Nanobody design against a SAM-dependent methyltransferase

The target is a SAM-dependent methyltransferase from Micromonosporaceae.

Target sequence: MSADYWNGPGATKTFTHPLRLEWLPAGARVFDYGCGYGRTMAALADAGFSDVAGADISAALLERGRALRPDLTFTLIREPPYVPVETGSVDVVLLFAVLTCVPGREDQRALVAEAGRVLRPGGLLYVSDLLRHGDPARYDADGVFTTSDGAVCRHHDRPYLLGLLQDFDPVREEELTVTTMNGNEARGVQLLVRKR

Starting nanobody, numbered sequentially along the chain: QVQLQESGGGLVQPGGSLRLSCAASGRTNSFSTMGWFRQAPGKGREFVASISGGGSITDYTDSVKGRFTISRDNAKNTMYLQMNNLKPEDTATYYCARANAALRLTSLEEVNHWGQGTQVTVSS

Here is the predicted structure of the unmutated complex.
């Protein structure tokens, strides 16, 4: 379990994931899984999405989010991957920079299954995460690496992510080049998939 | 900050009906579970009914099953309690409650926000 990592140095994002508002149905009920301090939730609310909630494993990020946006609802994930949202009730689930923080394959499968549980039939899962990039020697065979501050992370390749989402129908895909906090370039992907 | 405002209480004869409303204001959403608790004179506050954010999970205390119906209208940020076939033992102050982290709201410790209460009196 990586609860301590989520509360510590890994709680700070290294880059900003774009949010493609035009990919989302108007008026959608959106759940931000791994919401951090709520940057994406705030963007949704400011764009007119009135039905948004988020959860994260990091109590520290949630406290910061509540201080910055007391109008938003932040909930602690107490027993990952489970969230207190009813089955089949959500139009859109966001997974922004979450899978990289959960490097084990079975934990990732359980997380995707929980996202699928809360989505209504025909609902959308919107994933944004980094791909393997730069020096291959930084990674083990599975894309796992350790950051300079000791966090165990995983970057993926595209076929792996598509396989992880194999129970969903693909809708959209966009490759990203993102600038990290230290100014370097990284590769990422955004995937929009539909629950059957 | 979420604020909860109850209305619809009053005096009614046994067998009568009342409909309580709880309007939520502030930055609300449809993910939170809402419910009703009541407190008779000299008694502790007790669970009556709850409804999940999407409305698919409802719970009732045994003494009101079949007589009370909880519902919500998320477009209006309002929850309702339809109370039929009222009995003298239903006399209490009824409190609206909201929980962020619970799918089922049946205990006091799960409540994040309380309303001010509305009085229901069932008397001939």
């Amino acid at each position: 379990m990586s609860a301590d990592y989520w509360n510590g140095p890994g709680a700070t994002k290294t880059f900003t994931h774009p949010l493609r508002l035009e990919w989302l149905p108007a008026g959608a009920r959106v759940f931000d899984y791994g919401c951090g301090y709520g940057r994406t939730m705030a963007a949704l609310a400011d764009a007119g999405f009135s039905d948004v909630a988020g959860a994260d494993i990091s109590a520290a990020l949630l406290e910061r989010g509540r201080a910055l946006r007391p109008d938003l609802t932040f909930t602690l994930i107490r027993e990952p991957p489970y969230v207190p949202v009813e089955t089949g009730s959500v139009d859109v689930v966001l997974l922004f920079a979450v899978l990289t923080c959960v490097p084990g394959r079975e934990d990732q499968r359980a997380l995707v299954a929980e996202a699928g549980r809360v989505l209504r039939p025909g609902g959308l899962l919107y994933v944004s995460d980094l791909l393997r990039h730069g020096d291959p020697a930084r990674y083990d065979a599975d894309g796992v690496f350790t950051t300079s501050d000791g966090a165990v992370c995983r970057h993926h390749d595209r076929p792996y992510l598509l396989g992880l989402l194999q129970d969903f129908d693909p809708v959209r895909e966009e490759e990203l080049t993102v600038t990290t906090m230290n100014g370097n370039e990284a590769r990422g992907v955004q995937l929009l998939v539909r629950k059957r | 900050q979420v604020q909860l405002q109850e209305s619809g209480g009053g005096l009614v004869q046994p067998g009568g009906s009342l409909r309580l409303s709880c309007a939520a204001s502030g930055r609300t959403n449809s993910f939170s579970t809402m419910g009703w608790f009541r407190q008779a004179p000299g008694k502790g506050r007790e669970f009556v009914a709850s409804i999940s954010g999407g409305g698919s999970i409802t719970d009732y205390t045994d003494s009101v099953k079949g007589r009370f119906t909880i519902s919500r209208d998320n477009a209006k940020n309002t929850m309702y309690l339809q109370m039929n076939n009222l009995k003298p033992e239903d006399t209490a102050t009824y409190y609206c409650a909201r929980a962020n982290a619970a799918l089922r709201l049946t205990s006091l410790e799960e409540v994040n926000h309380w309303g001010q209460g509305t009085q229901v009196t069932v008397s001939s």

All structures and outcomes here come from comparing computed models, and none has been measured.

1. The first mutant changes the nanobody's serine 30 to lysine and serine 52 to proline. Ser30, in CDR1, hydrogen-bonds to target Arg29 and Asp51 through backbone and side chain, while Ser52, in CDR2, hydrogen-bonds to target Glu86. If these changes go ahead, the starting design, our reference, is predicted to remain the better binder. The mutant cannot be placed reliably on the target. Each change removes a hydrogen-bonding hydroxyl, so either could be responsible.

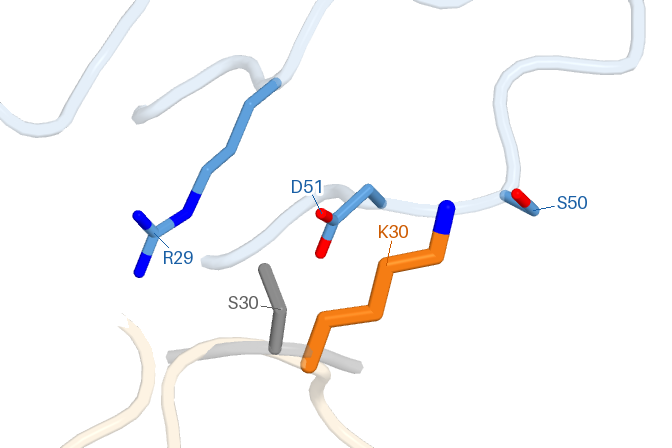
Serine 30 (gray) to lysine (orange), overlaid on the reference pose, with target Arg29, Ser50 and Asp51 in blue. Each close-up shows one of several predicted models, with close polar atoms joined by dashes; some don't hold up in repeat predictions, and the text doesn't count them.

2. Alanine 99 to serine alters a CDR3 residue with no consistent target contact. Swapping in serine is predicted to make a stronger binder, and this mutant becomes the reference. Ser99 makes no lasting contact either, but its neighbor Asn100 gains a backbone hydrogen bond to target Thr75. The effect is probably indirect, through the way the loop settles against that strand.

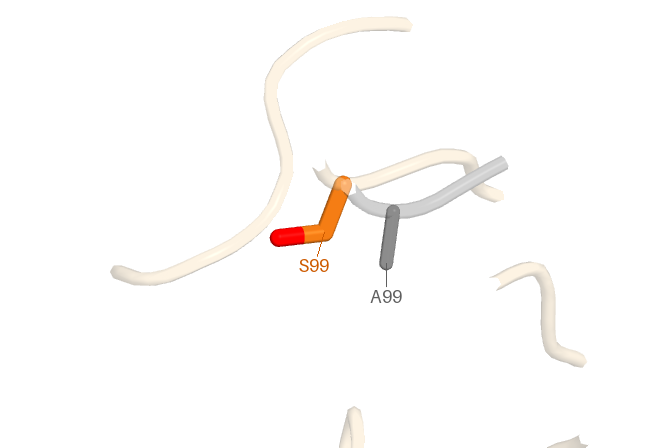
Alanine 99 to serine, with no target residue near enough to draw.

3. Next is phenylalanine 31 to asparagine, in CDR1. The ring sits among the target's strand residues Val30, Phe31, Val52 and Ala53 and loop residues Arg29, Asp51, Val85 and Val90. Following this change, the target is expected to be bound far worse than by the reference. No dependable arrangement emerges, plausibly because a small polar amide is a poor filling for a largely hydrophobic pocket.

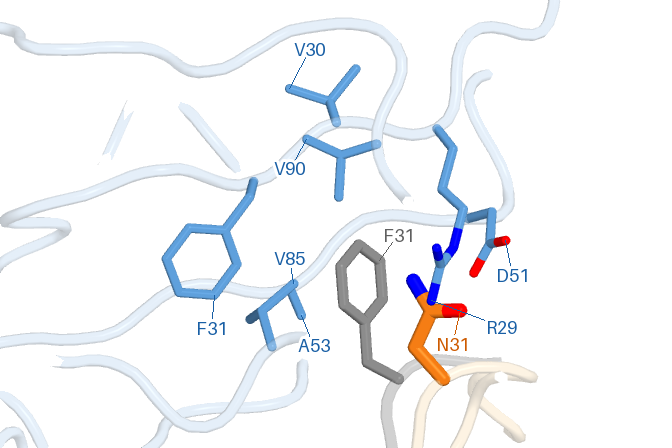
Phenylalanine 31 to asparagine, overlaid on the reference pose, with target Val30, Phe31, Ala53, Val85 and Val90.

4. This mutant combines phenylalanine 31 to tryptophan with leucine 103 to valine. The phenylalanine fills the pocket just described, and Leu103, in CDR3, rests against target Pro84 and Val85. With both changes, the nanobody is predicted to bind far less tightly, and its position is uncertain. The indole may be too large or the valine too short; this pair alone cannot tell us.

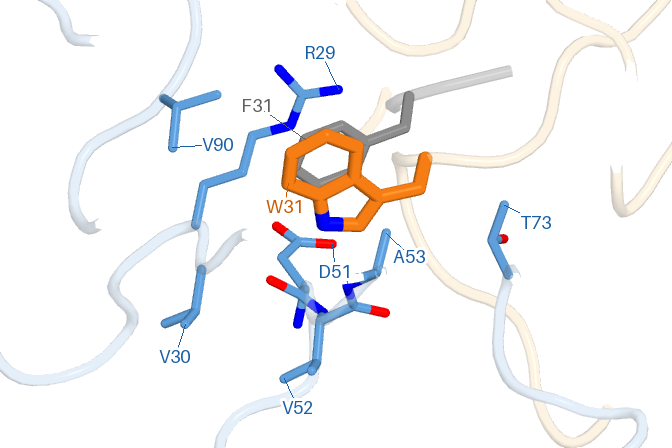
Phenylalanine 31 to tryptophan, with target Val30, Val52, Ala53, Thr73 and Val90.

5. Leucine 103 to valine now comes alone, shortening the side chain that meets target Pro84 and Val85. Versus the reference, the mutant is predicted to be about as good a binder, and leucine stays. Valine reaches the same residues, so a smaller aliphatic group seems sufficient. That points to tryptophan as the main problem in the previous mutant.

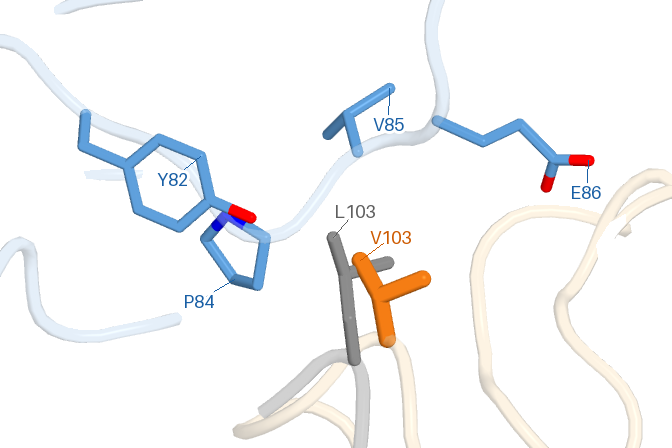
Leucine 103 to valine, with target Tyr82, Pro84, Val85 and Glu86.

6. Leucine 103 to tyrosine puts an aromatic ring at that same contact with target Pro84 and Val85. Following the change, the modelled nanobody binds far more weakly. There is no trustworthy complex to inspect, but since leucine and valine both fit, the long, rigid phenol probably finds no room against this loop.

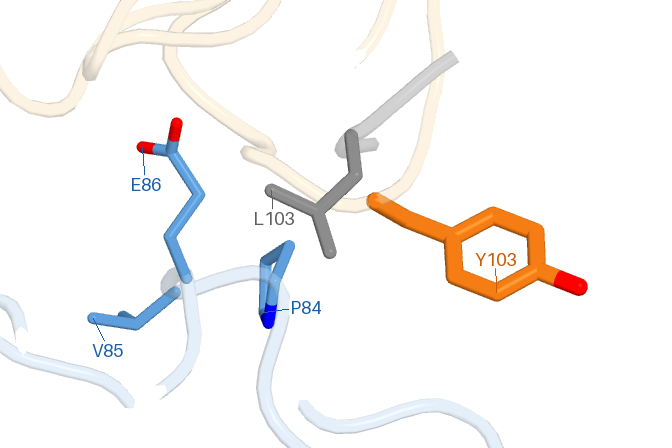
Leucine 103 to tyrosine, overlaid on the reference pose, with target Pro84, Val85 and Glu86.

7. Phenylalanine 31 to methionine replaces the nanobody's ring, seated among the target's valines, with a flexible hydrophobic chain. If this change is made, the reference is expected to be much the better binder. The mutant finds no well-defined position. Hydrophobicity alone appears insufficient, and the pocket may need the ring's flat, rigid surface.

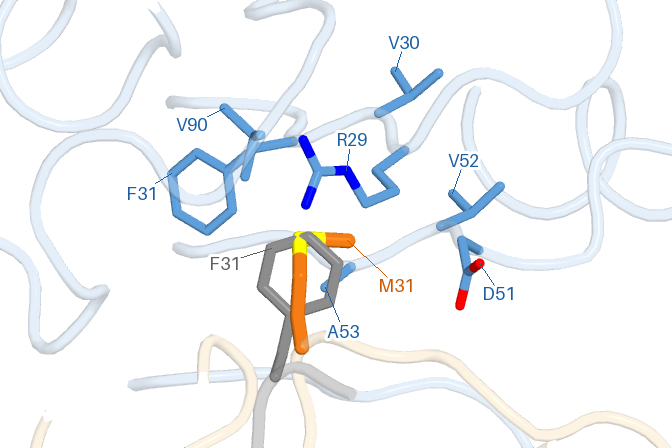
Phenylalanine 31 to methionine, with target Val30, Phe31, Val52, Ala53 and Val90.

8. Phenylalanine 31 to tyrosine keeps the ring that occupies this pocket and adds a hydroxyl. Swapping in tyrosine is predicted to leave a far weaker binder, again with no reliable placement. The hydroxyl may crowd the pocket or be buried without a partner. Taken together, the substitutions suggest a site selective for both shape and nonpolar character.

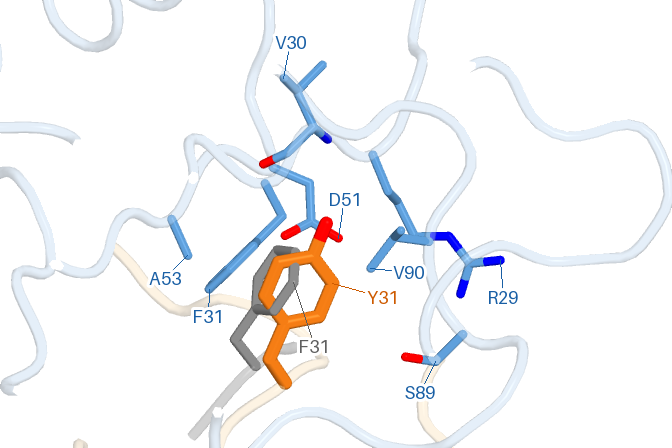
Phenylalanine 31 to tyrosine, with target Val30, Phe31, Ala53, Ser89 and Val90.

9. Serine 30 to threonine adds a methyl group to the residue that hydrogen-bonds to target Arg29 and Asp51. Following this change, the target is predicted to be bound better than by the reference, so Thr30 is carried forward with Ser99. Threonine preserves the backbone and side-chain hydrogen bonds and also presses against Asp51. The gain likely comes from a snugger fit with the polar network intact.

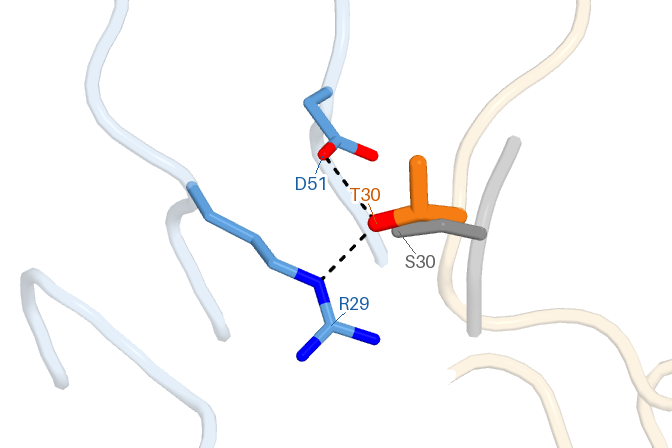
Serine 30 to threonine, with target Arg29 and Asp51.

10. Arginine 27 to isoleucine removes a charge from CDR1. In the reference, Arg27 lies against target Asp71 in a salt bridge, and also sits near the positive charge of target Arg69. After the change, the nanobody is expected to bind more tightly, and it becomes the reference. Ile27 only grazes target Thr73, but nanobody Thr28 now hydrogen-bonds to the backbone of target Ser50, and nanobody Arg98 to Thr73. These bonds, with relief of the repulsion, may outweigh the lost salt bridge.

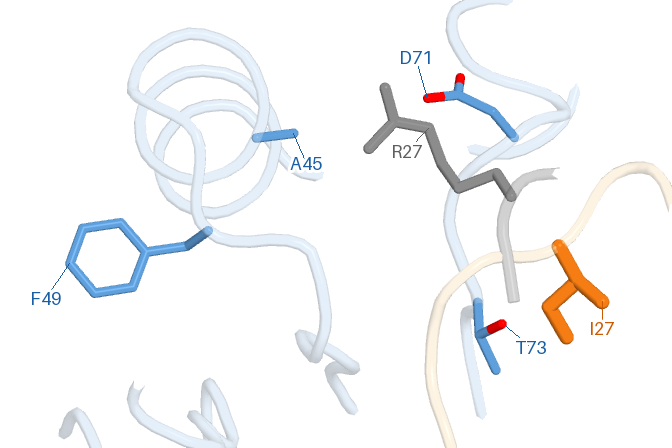
Arginine 27 to isoleucine, with target Ala45, Phe49, Asp71 and Thr73.

11. Alanine 102 to methionine lengthens a CDR3 side chain that just brushes target Pro84. Versus the reference, this mutant is predicted to be the weaker binder. Met102 does reach target Phe31, Ala53 and Thr75, but the hydrogen bonds from nanobody Thr28 and Arg98 disappear, and the nanobody's Phe31 loses touch with target Val85. Accommodating methionine seems to shift the interface at a net cost.

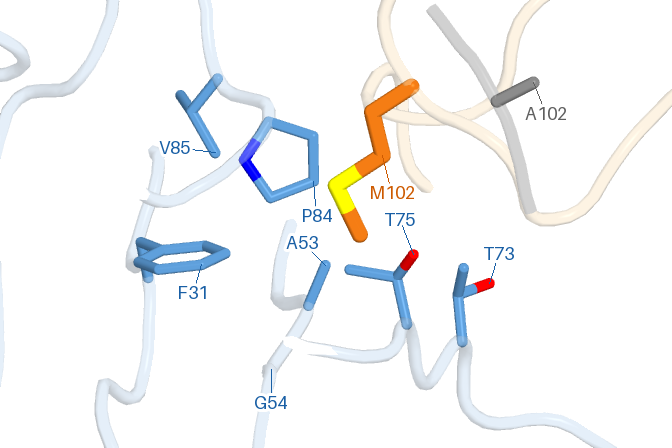
Alanine 102 to methionine, with the reference overlaid on the mutant's pose, near target Phe31, Ala53, Thr75 and Pro84.

12. Here phenylalanine 31 to isoleucine accompanies serine 56 to phenylalanine. The original ring occupies the hydrophobic pocket, while Ser56, in CDR2, hydrogen-bonds to target Glu86 through backbone and hydroxyl. With these changes, computed binding is far weaker, and the complex is poorly defined. A branched chain may fill the pocket badly, and Glu86 loses a hydroxyl partner, but the effects cannot be separated.

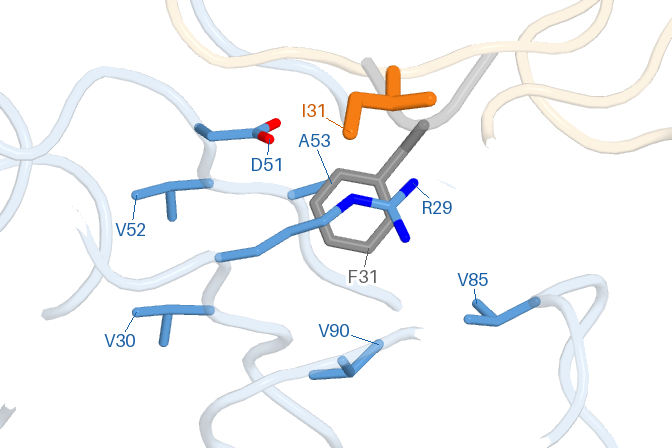
Phenylalanine 31 to isoleucine, overlaid on the reference pose, with target Val30, Val52, Ala53, Val85 and Val90.

13. Serine 52 to tyrosine enlarges a CDR2 residue that touches target Glu86 and hydrogen-bonds to it. If this goes ahead, the reference is predicted to be the better binder by a wide margin. The mutant has no convincing placement. Tyrosine carries its hydroxyl much farther out, and its ring probably disrupts the close fit of CDR2 around the glutamate.

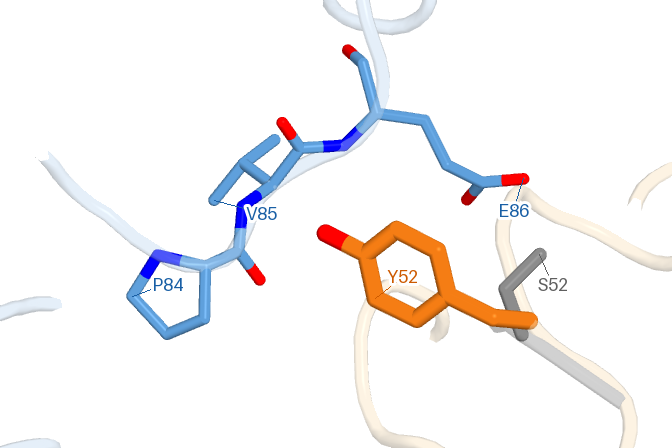
Serine 52 to tyrosine, overlaid on the reference pose, with target Pro84, Val85 and Glu86.

14. Threonine 28 to leucine changes the CDR1 residue that leans on target Ser50 and hydrogen-bonds to its backbone. Swapping in leucine is expected to leave a weaker binder, so threonine stays. Leu28 makes only glancing contact with target Ser50 and Asp51. It lacks a hydroxyl, and this polar loop presumably offers little hydrophobic surface in exchange.

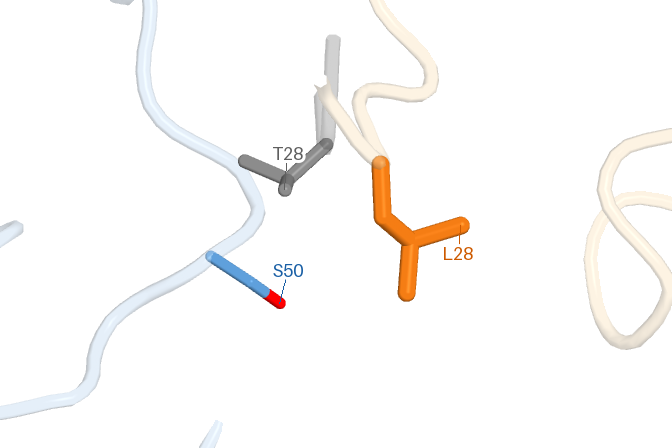
Threonine 28 to leucine, with target Ser50.

15. Glycine 54 to arginine comes with leucine 108 to valine. Gly54, in CDR2, makes a backbone hydrogen bond to target Glu86, and Leu108, in CDR3, has no persistent target contact. Following these changes, the target is predicted to be bound better than by the reference, and both are kept. Arg54 retains the backbone bond and lies against target Arg29 and Glu86, while Val108 still makes no regular contact. The added packing may outweigh the like charge of Arg29 nearby, though neither change is tested alone.

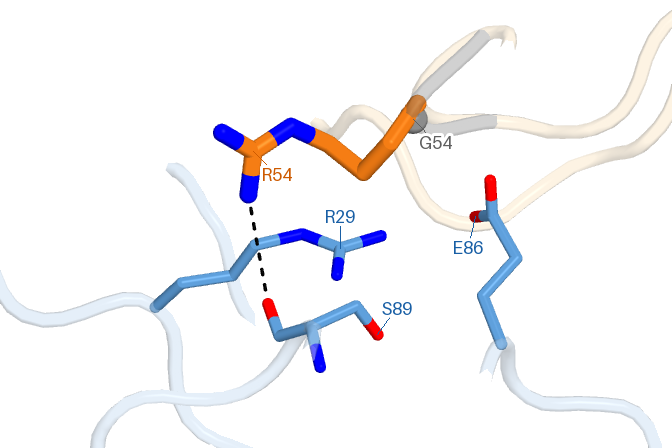
Glycine 54 to arginine, with target Arg29, Glu86 and Ser89.

The best design overall carries Ile27, Thr30, Arg54, Ser99 and Val108. Its interface is modelled with confidence, and it is predicted to bind far better than the starting nanobody.

Final sequence: QVQLQESGGGLVQPGGSLRLSCAASGITNTFSTMGWFRQAPGKGREFVASISGRGSITDYTDSVKGRFTISRDNAKNTMYLQMNNLKPEDTATYYCARSNAALRLTSVEEVNHWGQGTQVTVSS

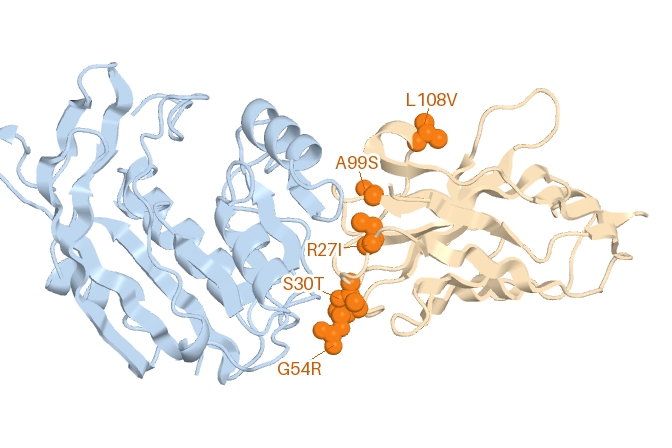
The final complex, with the target pale blue, the nanobody pale orange and the side chains that differ from the start as orange spheres.

Against this target, the predictions favor above all a phenylalanine at nanobody position 31, seated in the hydrophobic pocket. Beside it they favor small hydroxyl side chains: Thr28 for the backbone of target Ser50, and Thr30 for target Arg29 and Asp51. In CDR2, target Glu86 is held by Ser52, Ser56 and the backbone of positions 54 to 56, with room for arginine at 54. Position 103 suits a modest aliphatic residue, leucine or valine, against target Pro84 and Val85. Ile27 and Ser99 are also favored, apparently because they help other nanobody residues hydrogen-bond to target Ser50, Thr73 and Thr75.

The predictions argue against replacing the nanobody's Phe31, even with tyrosine, and against tyrosine at 52 or 103. They also disfavor stripping hydroxyls from the polar contacts, or adding bulk at 102 that wins new contacts at the expense of existing ones.